# Mutations in a minibinder against a Streptomyces Holliday junction resolvase

The binder covered a largely helical surface of the Streptomyces Holliday junction resolvase, where exposed leucine and isoleucine side chains lay among acidic and basic ones. All structures and binding outcomes described here were computed, and none was measured in an assay.

Target sequence: MTRGGLKKSQAQEKALAAKYQGVVNPGSGNGWLHKNDVRSARFSFEAKTTEKKSYSLRLDDLLKAERNALISGREMVFAVELGGRNWMVISQETFDTLLDA

Starting binder sequence: DVEYPDNTRMYIYIYDENGRLLDKVDGLSKEGMERAVSIISRYNPGIQPRLIKRLLKALPLEVYLSGEPEVVQVGSLRIVVEQR

In silico complex, binder last:
Amino acid sequence: MTRGGLKKSQAQEKALAAKYQGVVNPGSGNGWLHKNDVRSARFSFEAKTTEKKSYSLRLDDLLKAERNALISGREMVFAVELGGRNWMVISQETFDTLLDA
Amino acid sequence: DVEYPDNTRMYIYIYDENGRLLDKVDGLSKEGMERAVSIISRYNPGIQPRLIKRLLKALPLEVYLSGEPEVVQVGSLRIVVEQR
Repeated sequence: MTRGGLKKSQAQEKALAAKYQGVVNPGSGNGWLHKNDVRSARFSFEAKTTEKKSYSLRLDDLLKAERNALISGREMVFAVELGGRNWMVISQETFDTLLDA
Repeated sequence: DVEYPDNTRMYIYIYDENGRLLDKVDGLSKEGMERAVSIISRYNPGIQPRLIKRLLKALPLEVYLSGEPEVVQVGSLRIVVEQR
């Protein structure tokens, strides 16, 4: 990751935390309890950003992000920033839960 | 729900903070799942039981795909999932 890419990733995480009244988790994970990149009361966010027009979703990345969210009692959101906008990937189970709200 | 081959054996072990085994359940059975959710929920009243159930359904899939045991911490409990 280039230095410009690091700043873009940090900016994405900060924006997510600000928008959803959350906290950016430390990069090294100060303890095993705060996995993924950003946590709010209800959601645990994994955040990816790229200058490309596409992003390849990998099953193992989604399963890991989901496990990390669930162990903290949170719903997983996999936030992919493409074209300067965040596109939120969530499980069908999370989507169903949000529809019932 | 994920369909596993008929000969798949998946177990969930729940340990307390002192390393004592609280329960060993069949990770692919409804009864085993319900027992595991009950124990973990009792120790973690701040976590919705439905999220615990989702975790306990997700971990067997990770184990099956990787071929390696998974170990997670939920509050004071250590959860080990493995295929035999």

The 84-residue binder met this surface mainly through its second helix and third strand. Each candidate was made from the template, the best design up to that point, and compared with it.

## 1. Candidate R54H/E70Y/G75Y

Computed against the template, R54H/E70Y/G75Y was strongly negative for binding. Binder Arg54 had formed salt bridges with target Glu66 and Glu75, binder Glu70 had paired with target Arg67, and binder Gly75 had grazed target Trp32. The candidate could not be placed reliably on the target, and the effects of its mutations could not be separated.

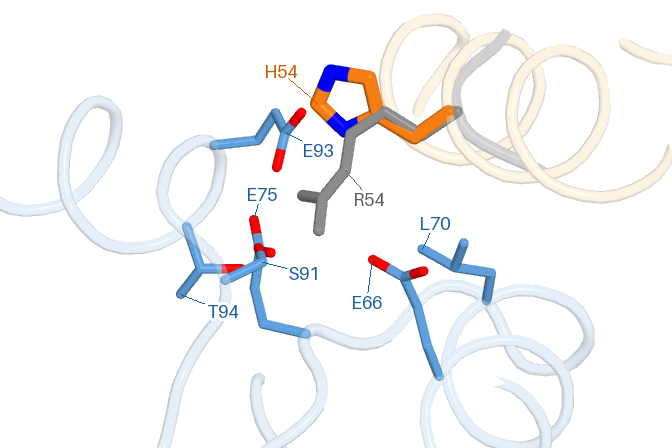
R54H overlaid on the template's pose, with the old side chain gray, the new one orange and target residues, including Glu66 and Glu75, blue. Each close-up shows one of several predicted models, with close polar atoms joined by dashes; only those that persist from model to model count as bonds in the text.

## 2. Candidate E62F

Introduced into this binder, E62F was a setback for predicted binding. Glu62, on the binder's second helix, had rested against target Leu63 and paired with target Arg67. Phenylalanine gave up the salt bridge and touched target Leu63, Lys64 and Arg67, while binder Arg54 gained a bridge to target Glu93. Despite its broader contact, the rigid ring may have fitted this site poorly.

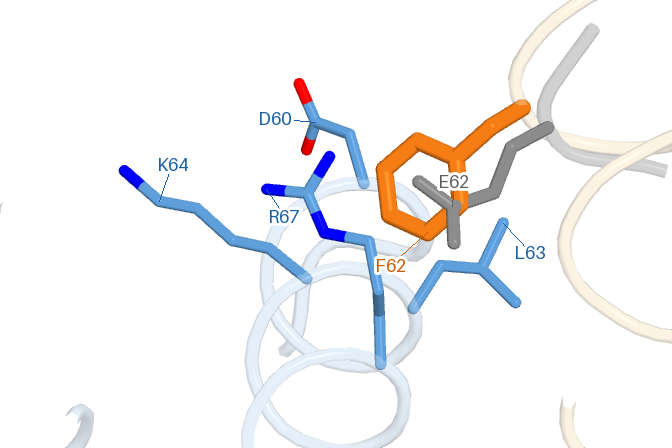
E62F beside target Asp60, Leu63, Lys64 and Arg67.

## 3. Candidate R84Q

In terms of predicted binding, R84Q left the binder on par with the template. Neither side chain at the binder's C terminus made lasting contact with the target, and the mutation was not kept.

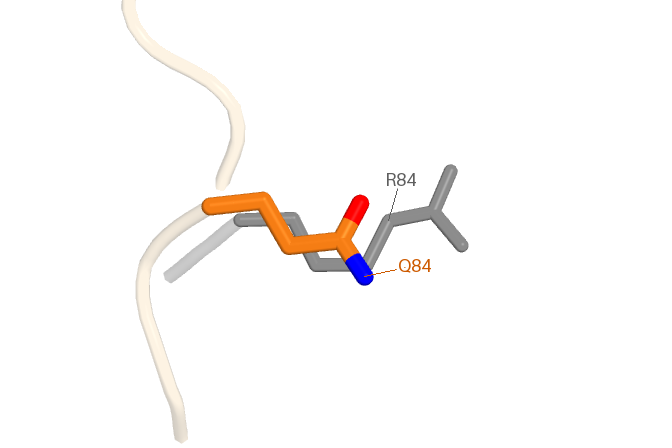
R84Q, with no target residue near enough to be drawn.

## 4. Candidate E70Y

E70Y gave a large loss of predicted affinity. It removed the salt bridge between the binder's third strand and target Arg67, and no dependable binding mode remained. This mutation alone could therefore account for the first candidate's result, suggesting that a negative charge here helped to position the binder.

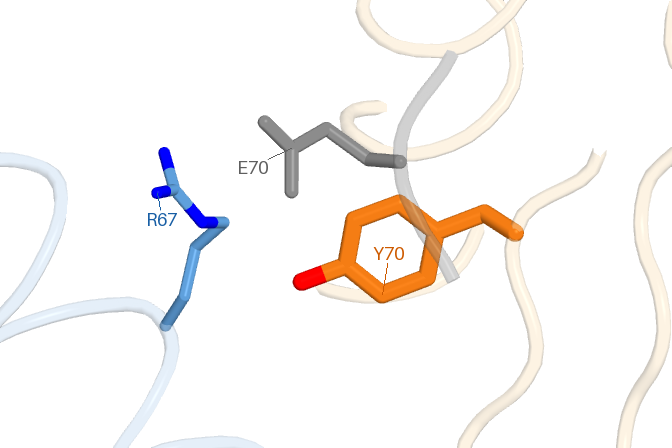
E70Y beside target Arg67.

## 5. Candidate L55K/E62M/L65P

Computationally, the binder carrying L55K/E62M/L65P bound far less favorably than the template, and its placement was uncertain. Binder Leu55 had nestled against target Arg67, Leu70 and Ile71, while binder Glu62 and Leu65 had lain by target Leu63. A charge on the hydrophobic patch or a proline within the helix could each have been disruptive, although neither was tested alone.

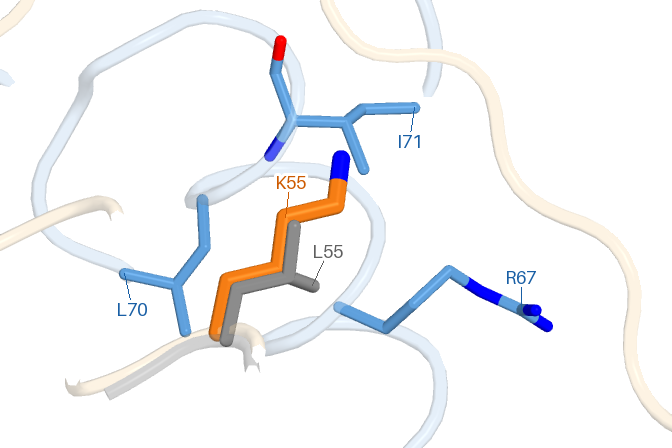
L55K overlaid on the template's pose, with target Arg67, Leu70 and Ile71.

## 6. Candidate D1E/E62M/E68K

Once D1E/E62M/E68K was in the sequence, predicted affinity was much higher. Binder loop positions 1 and 68 had no persistent target contact before or after. Binder Met62 traded the glutamate's salt bridge for packing along target Leu63, Lys64 and Arg67, and binder Gln73 lost contact with target Trp32. Phenylalanine had reached the same residues as methionine, so flexibility may have made the difference. This candidate became the template, carrying all three mutations forward.

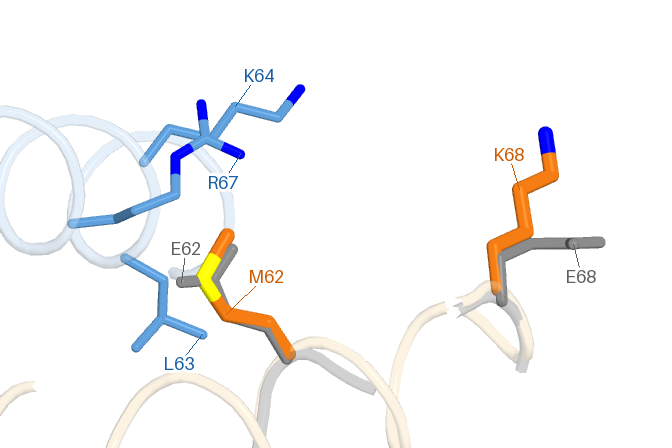
E62M and E68K, with target Leu63, Lys64 and Arg67.

## 7. Candidate L55Y/A58E/V74I

Relative to the new template, L55Y/A58E/V74I was computed to be strongly negative for binding, and gave no trustworthy complex. Binder Leu55 and Val74 had both contacted target Ile71, where larger side chains may have been crowded. Binder Ala58 had just reached target Glu66, which could have repelled a glutamate.

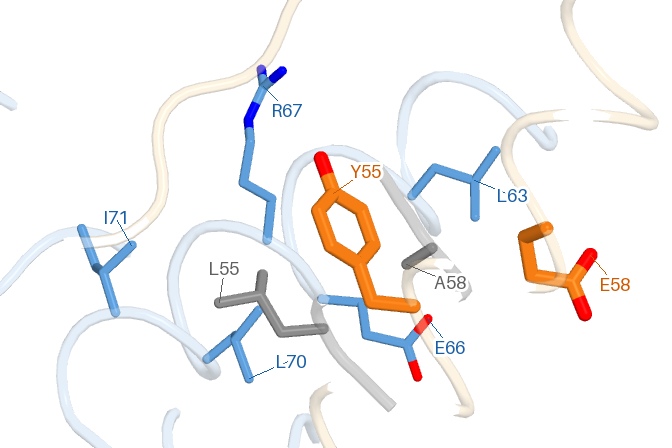
L55Y and A58E near target Glu66, Arg67, Leu70 and Ile71.

## 8. Candidate R54K/L59F/E70R

Introducing R54K/L59F/E70R was a major setback for predicted binding, leaving the binder's orientation unresolved. Binder Arg54 had bridged to target Glu66, Glu75 and Glu93, while binder Leu59 and Glu70 had both engaged target Arg67. E70R plausibly turned attraction into repulsion, though the other mutations may have contributed.

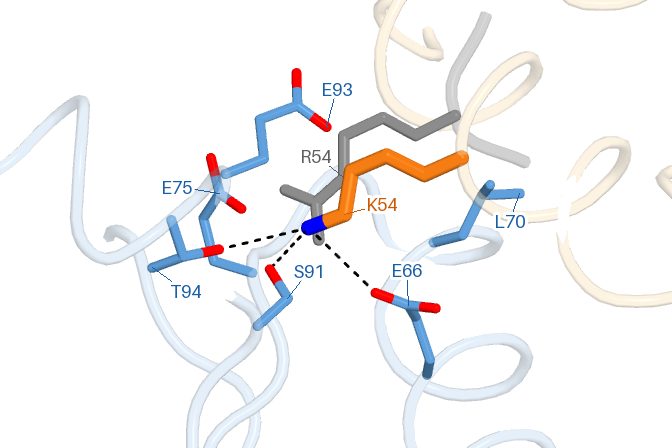
R54K among target Glu66, Glu75, Ser91, Glu93 and Thr94.

## 9. Candidate L51R/L55I/E70F

For binding the target, L51R/L55I/E70F was predicted to be far inferior to the template, and no convincing arrangement emerged. Binder Leu51 and Leu55 had both covered target Leu70. Adding charge and altering shape there probably compounded the loss of binder Glu70's salt bridge to target Arg67.

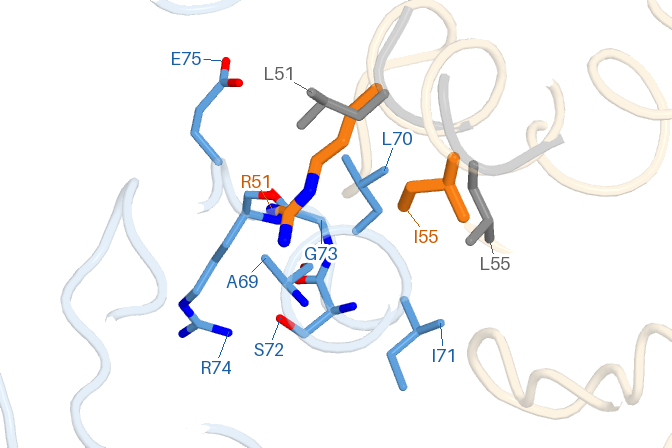
L51R and L55I overlaid on the template's pose, near target Leu70, Ile71 and Gly73.

## 10. Candidate R50K/L65R/V74L

R50K/L65R/V74L led to a loss of predicted affinity. Binder Lys50 only brushed target Thr97 and lacked the arginine's salt bridge to target Glu75. Binder Arg65 gained packing with target Leu59 and a bridge to target Asp60, binder Leu74 kept the contact with target Ile71, and binder Gln73 again met target Trp32. The lost bridge may have outweighed these gains, but the contacts did not settle the cause.

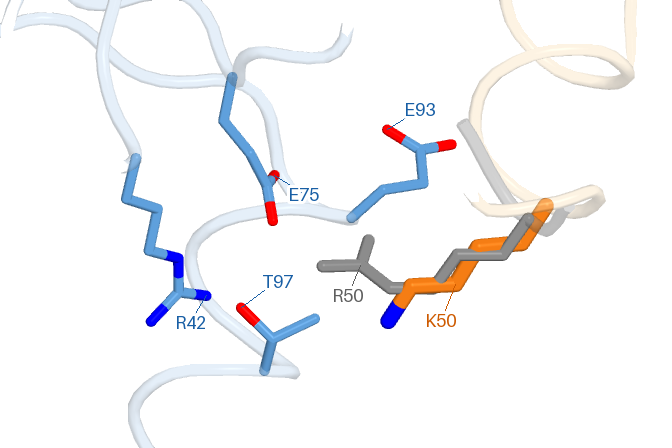
R50K with target Arg42, Glu75, Glu93 and Thr97.

## 11. Candidate M62E

In the computation, the binder carrying M62E bound much less favorably than the template. The reversion restored the salt bridge to target Arg67 but gave up packing against target Lys64 and Arg67. As a single mutation, it isolated binder Met62 as a major contributor to the gain in candidate 6. The nonpolar stems of these basic residues apparently offered more here than charge pairing did.

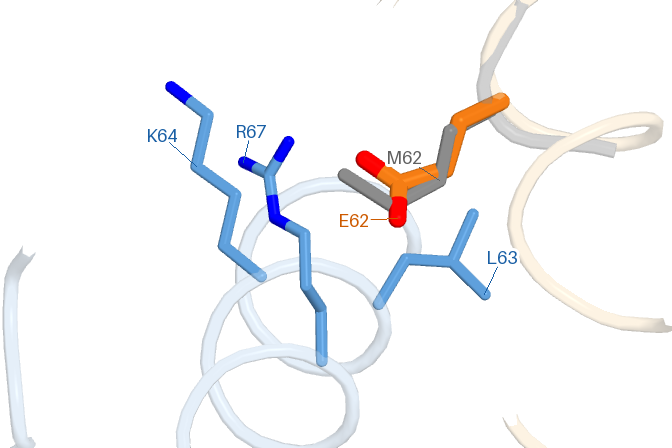
M62E beside target Leu63, Lys64 and Arg67.

## 12. Candidate A58L

With A58L in the sequence, predicted affinity was higher. Ala58, on the binder's second helix, had scarcely reached target Glu66, whereas leucine lay against both target Glu66 and Arg67. The larger nonpolar side chain probably filled unused space, although binder Leu61 loosened its contact with target Leu63. This candidate became the template.

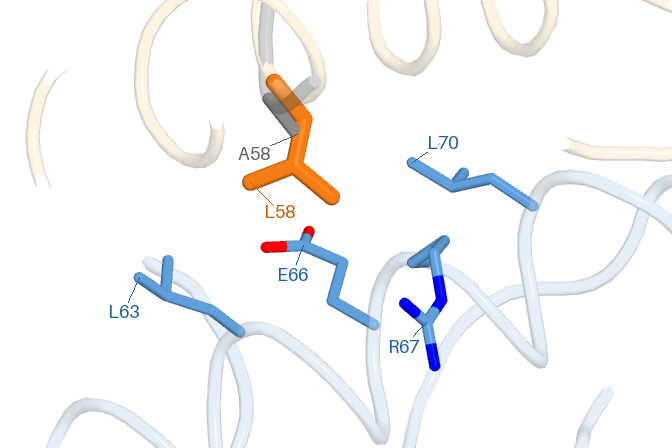
A58L with target Leu63, Glu66, Arg67 and Leu70.

## 13. Candidate R54H/L55F/V74Y

Computed against this template, R54H/L55F/V74Y was strongly negative for binding. Binder His54 hydrogen-bonded to target Glu66 and Glu93 but lacked the arginine's salt bridges. Binder Phe55 and Tyr74 still touched target Ile71, yet binder positions 55 and 72 lost contact with target Arg67, as did binder Leu51 with target Gly73 and Arg74. The bulky rings may have pried the surfaces apart.

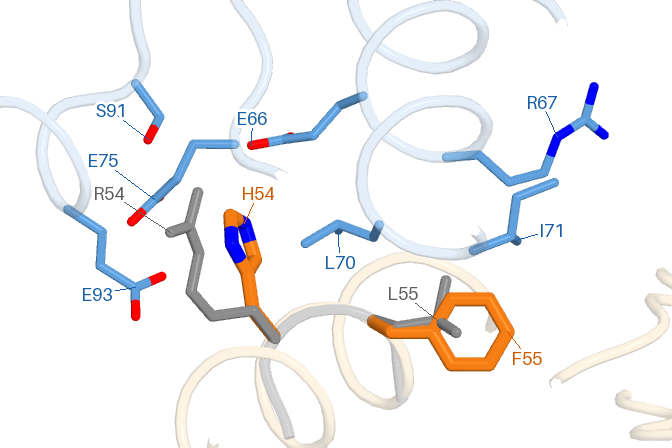
R54H and L55F near target Glu66, Arg67, Leu70, Ile71 and Glu93.

## 14. Candidate E1N/R54A/L61F

Introduced together, E1N/R54A/L61F made a roughly neutral change to predicted binding and was not carried forward. Binder Ala54 kept only the contact with target Leu70, and binder position 1 remained uninvolved. Binder Phe61 settled against target Leu63, and binder Arg50 gained a salt bridge to target Glu93. Either these gains compensated, or binder Arg54 mattered less than its polar network implied.

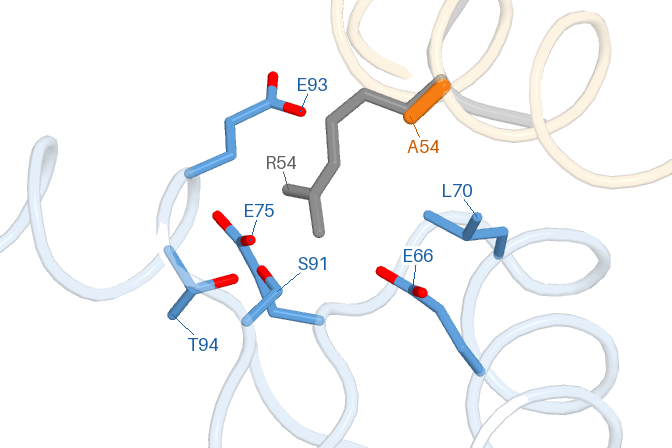
R54A among target Glu66, Leu70, Glu75 and Glu93.

## 15. Candidate I47P/M62S/V74G

In terms of modelled binding, I47P/M62S/V74G was far inferior to the template. Binder Pro47 preserved the loop's contact with target Gly73, but binder Ser62 and Gly74 hardly reached target Leu63 and Ile71, respectively. Binder Val72 also parted from target Arg67. Lost nonpolar packing was the likely cause, despite a new contact between binder Leu58 and target Leu63.

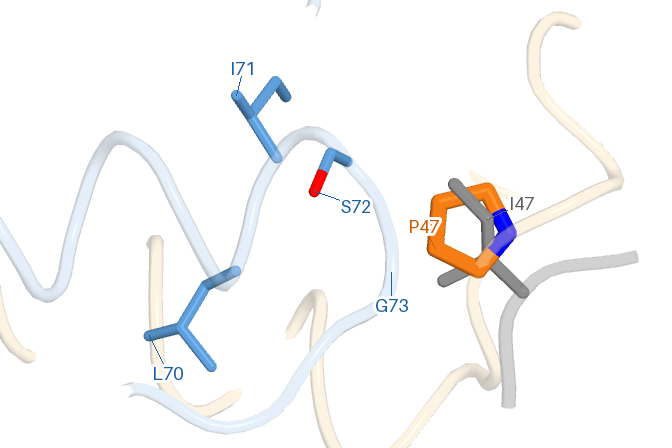
I47P near target Leu70, Ile71, Ser72 and Gly73.

## 16. Candidate L58R/M62S/E70R

L58R/M62S/E70R produced a large drop in predicted affinity. Binder Arg58 bridged to target Glu66 and Glu93, but binder Arg54 lost its bonds to target Glu66 and Ser91. Binder Ser62 replaced the methionine's packing with a hydrogen bond to target Arg67, and binder Arg70 brought a like charge near that same residue. The new bonds apparently could not offset the repulsion and lost packing.

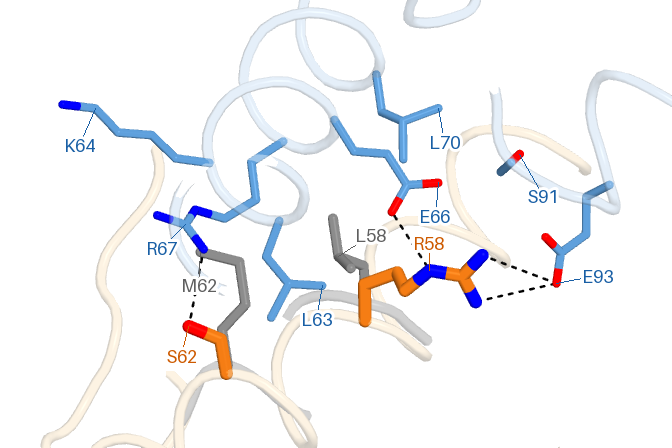
L58R and M62S with target Leu63, Glu66, Arg67 and Glu93.

## Final design and what the predictions favored

The best design was candidate 12, which carried D1E/A58L/E62M/E68K. It was predicted to bind far better than the starting binder, and its interface was modelled with confidence.

Final binder sequence: EVEYPDNTRMYIYIYDENGRLLDKVDGLSKEGMERAVSIISRYNPGIQPRLIKRLLKLLPLMVYLSGKPEVVQVGSLRIVVEQR

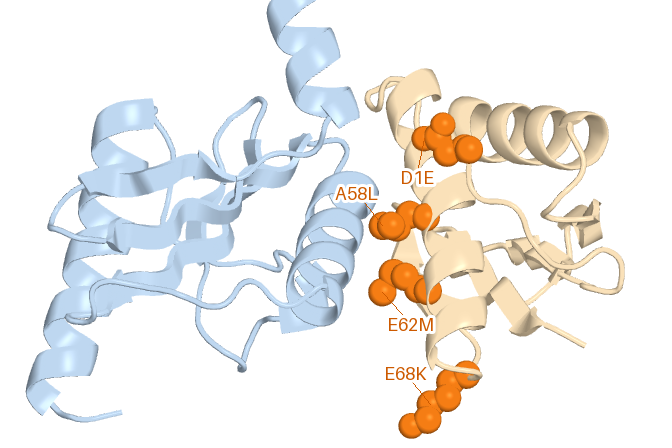
The final complex, with the target pale blue, the binder pale orange and side chains that differ from the start as orange spheres.

The predictions favored a nonpolar helical face laid along the target from Leu63 to Ile71. Single mutations supported a flexible methionine at binder position 62, a leucine at 58 and a glutamate at 70. Together these surrounded target Arg67, the first two packing against it while the third paired with its charge.

Evidence from combined mutations was less direct, but favored keeping binder Leu51, Leu55 and Val74 over target Leu70 and Ile71, and binder Arg50 near target Glu75. Binder Arg54 suited the target's acidic cluster, although alanine was tolerated there alongside E1N/L61F.

The predictions argued against glutamate or phenylalanine at binder position 62 and tyrosine at 70. In combinations, they also disfavored serine at 62, arginine at 70, charged residues at 51, 55 or 58, aromatic rings at 55 or 74, glycine at 74 and proline at 65 within the helix.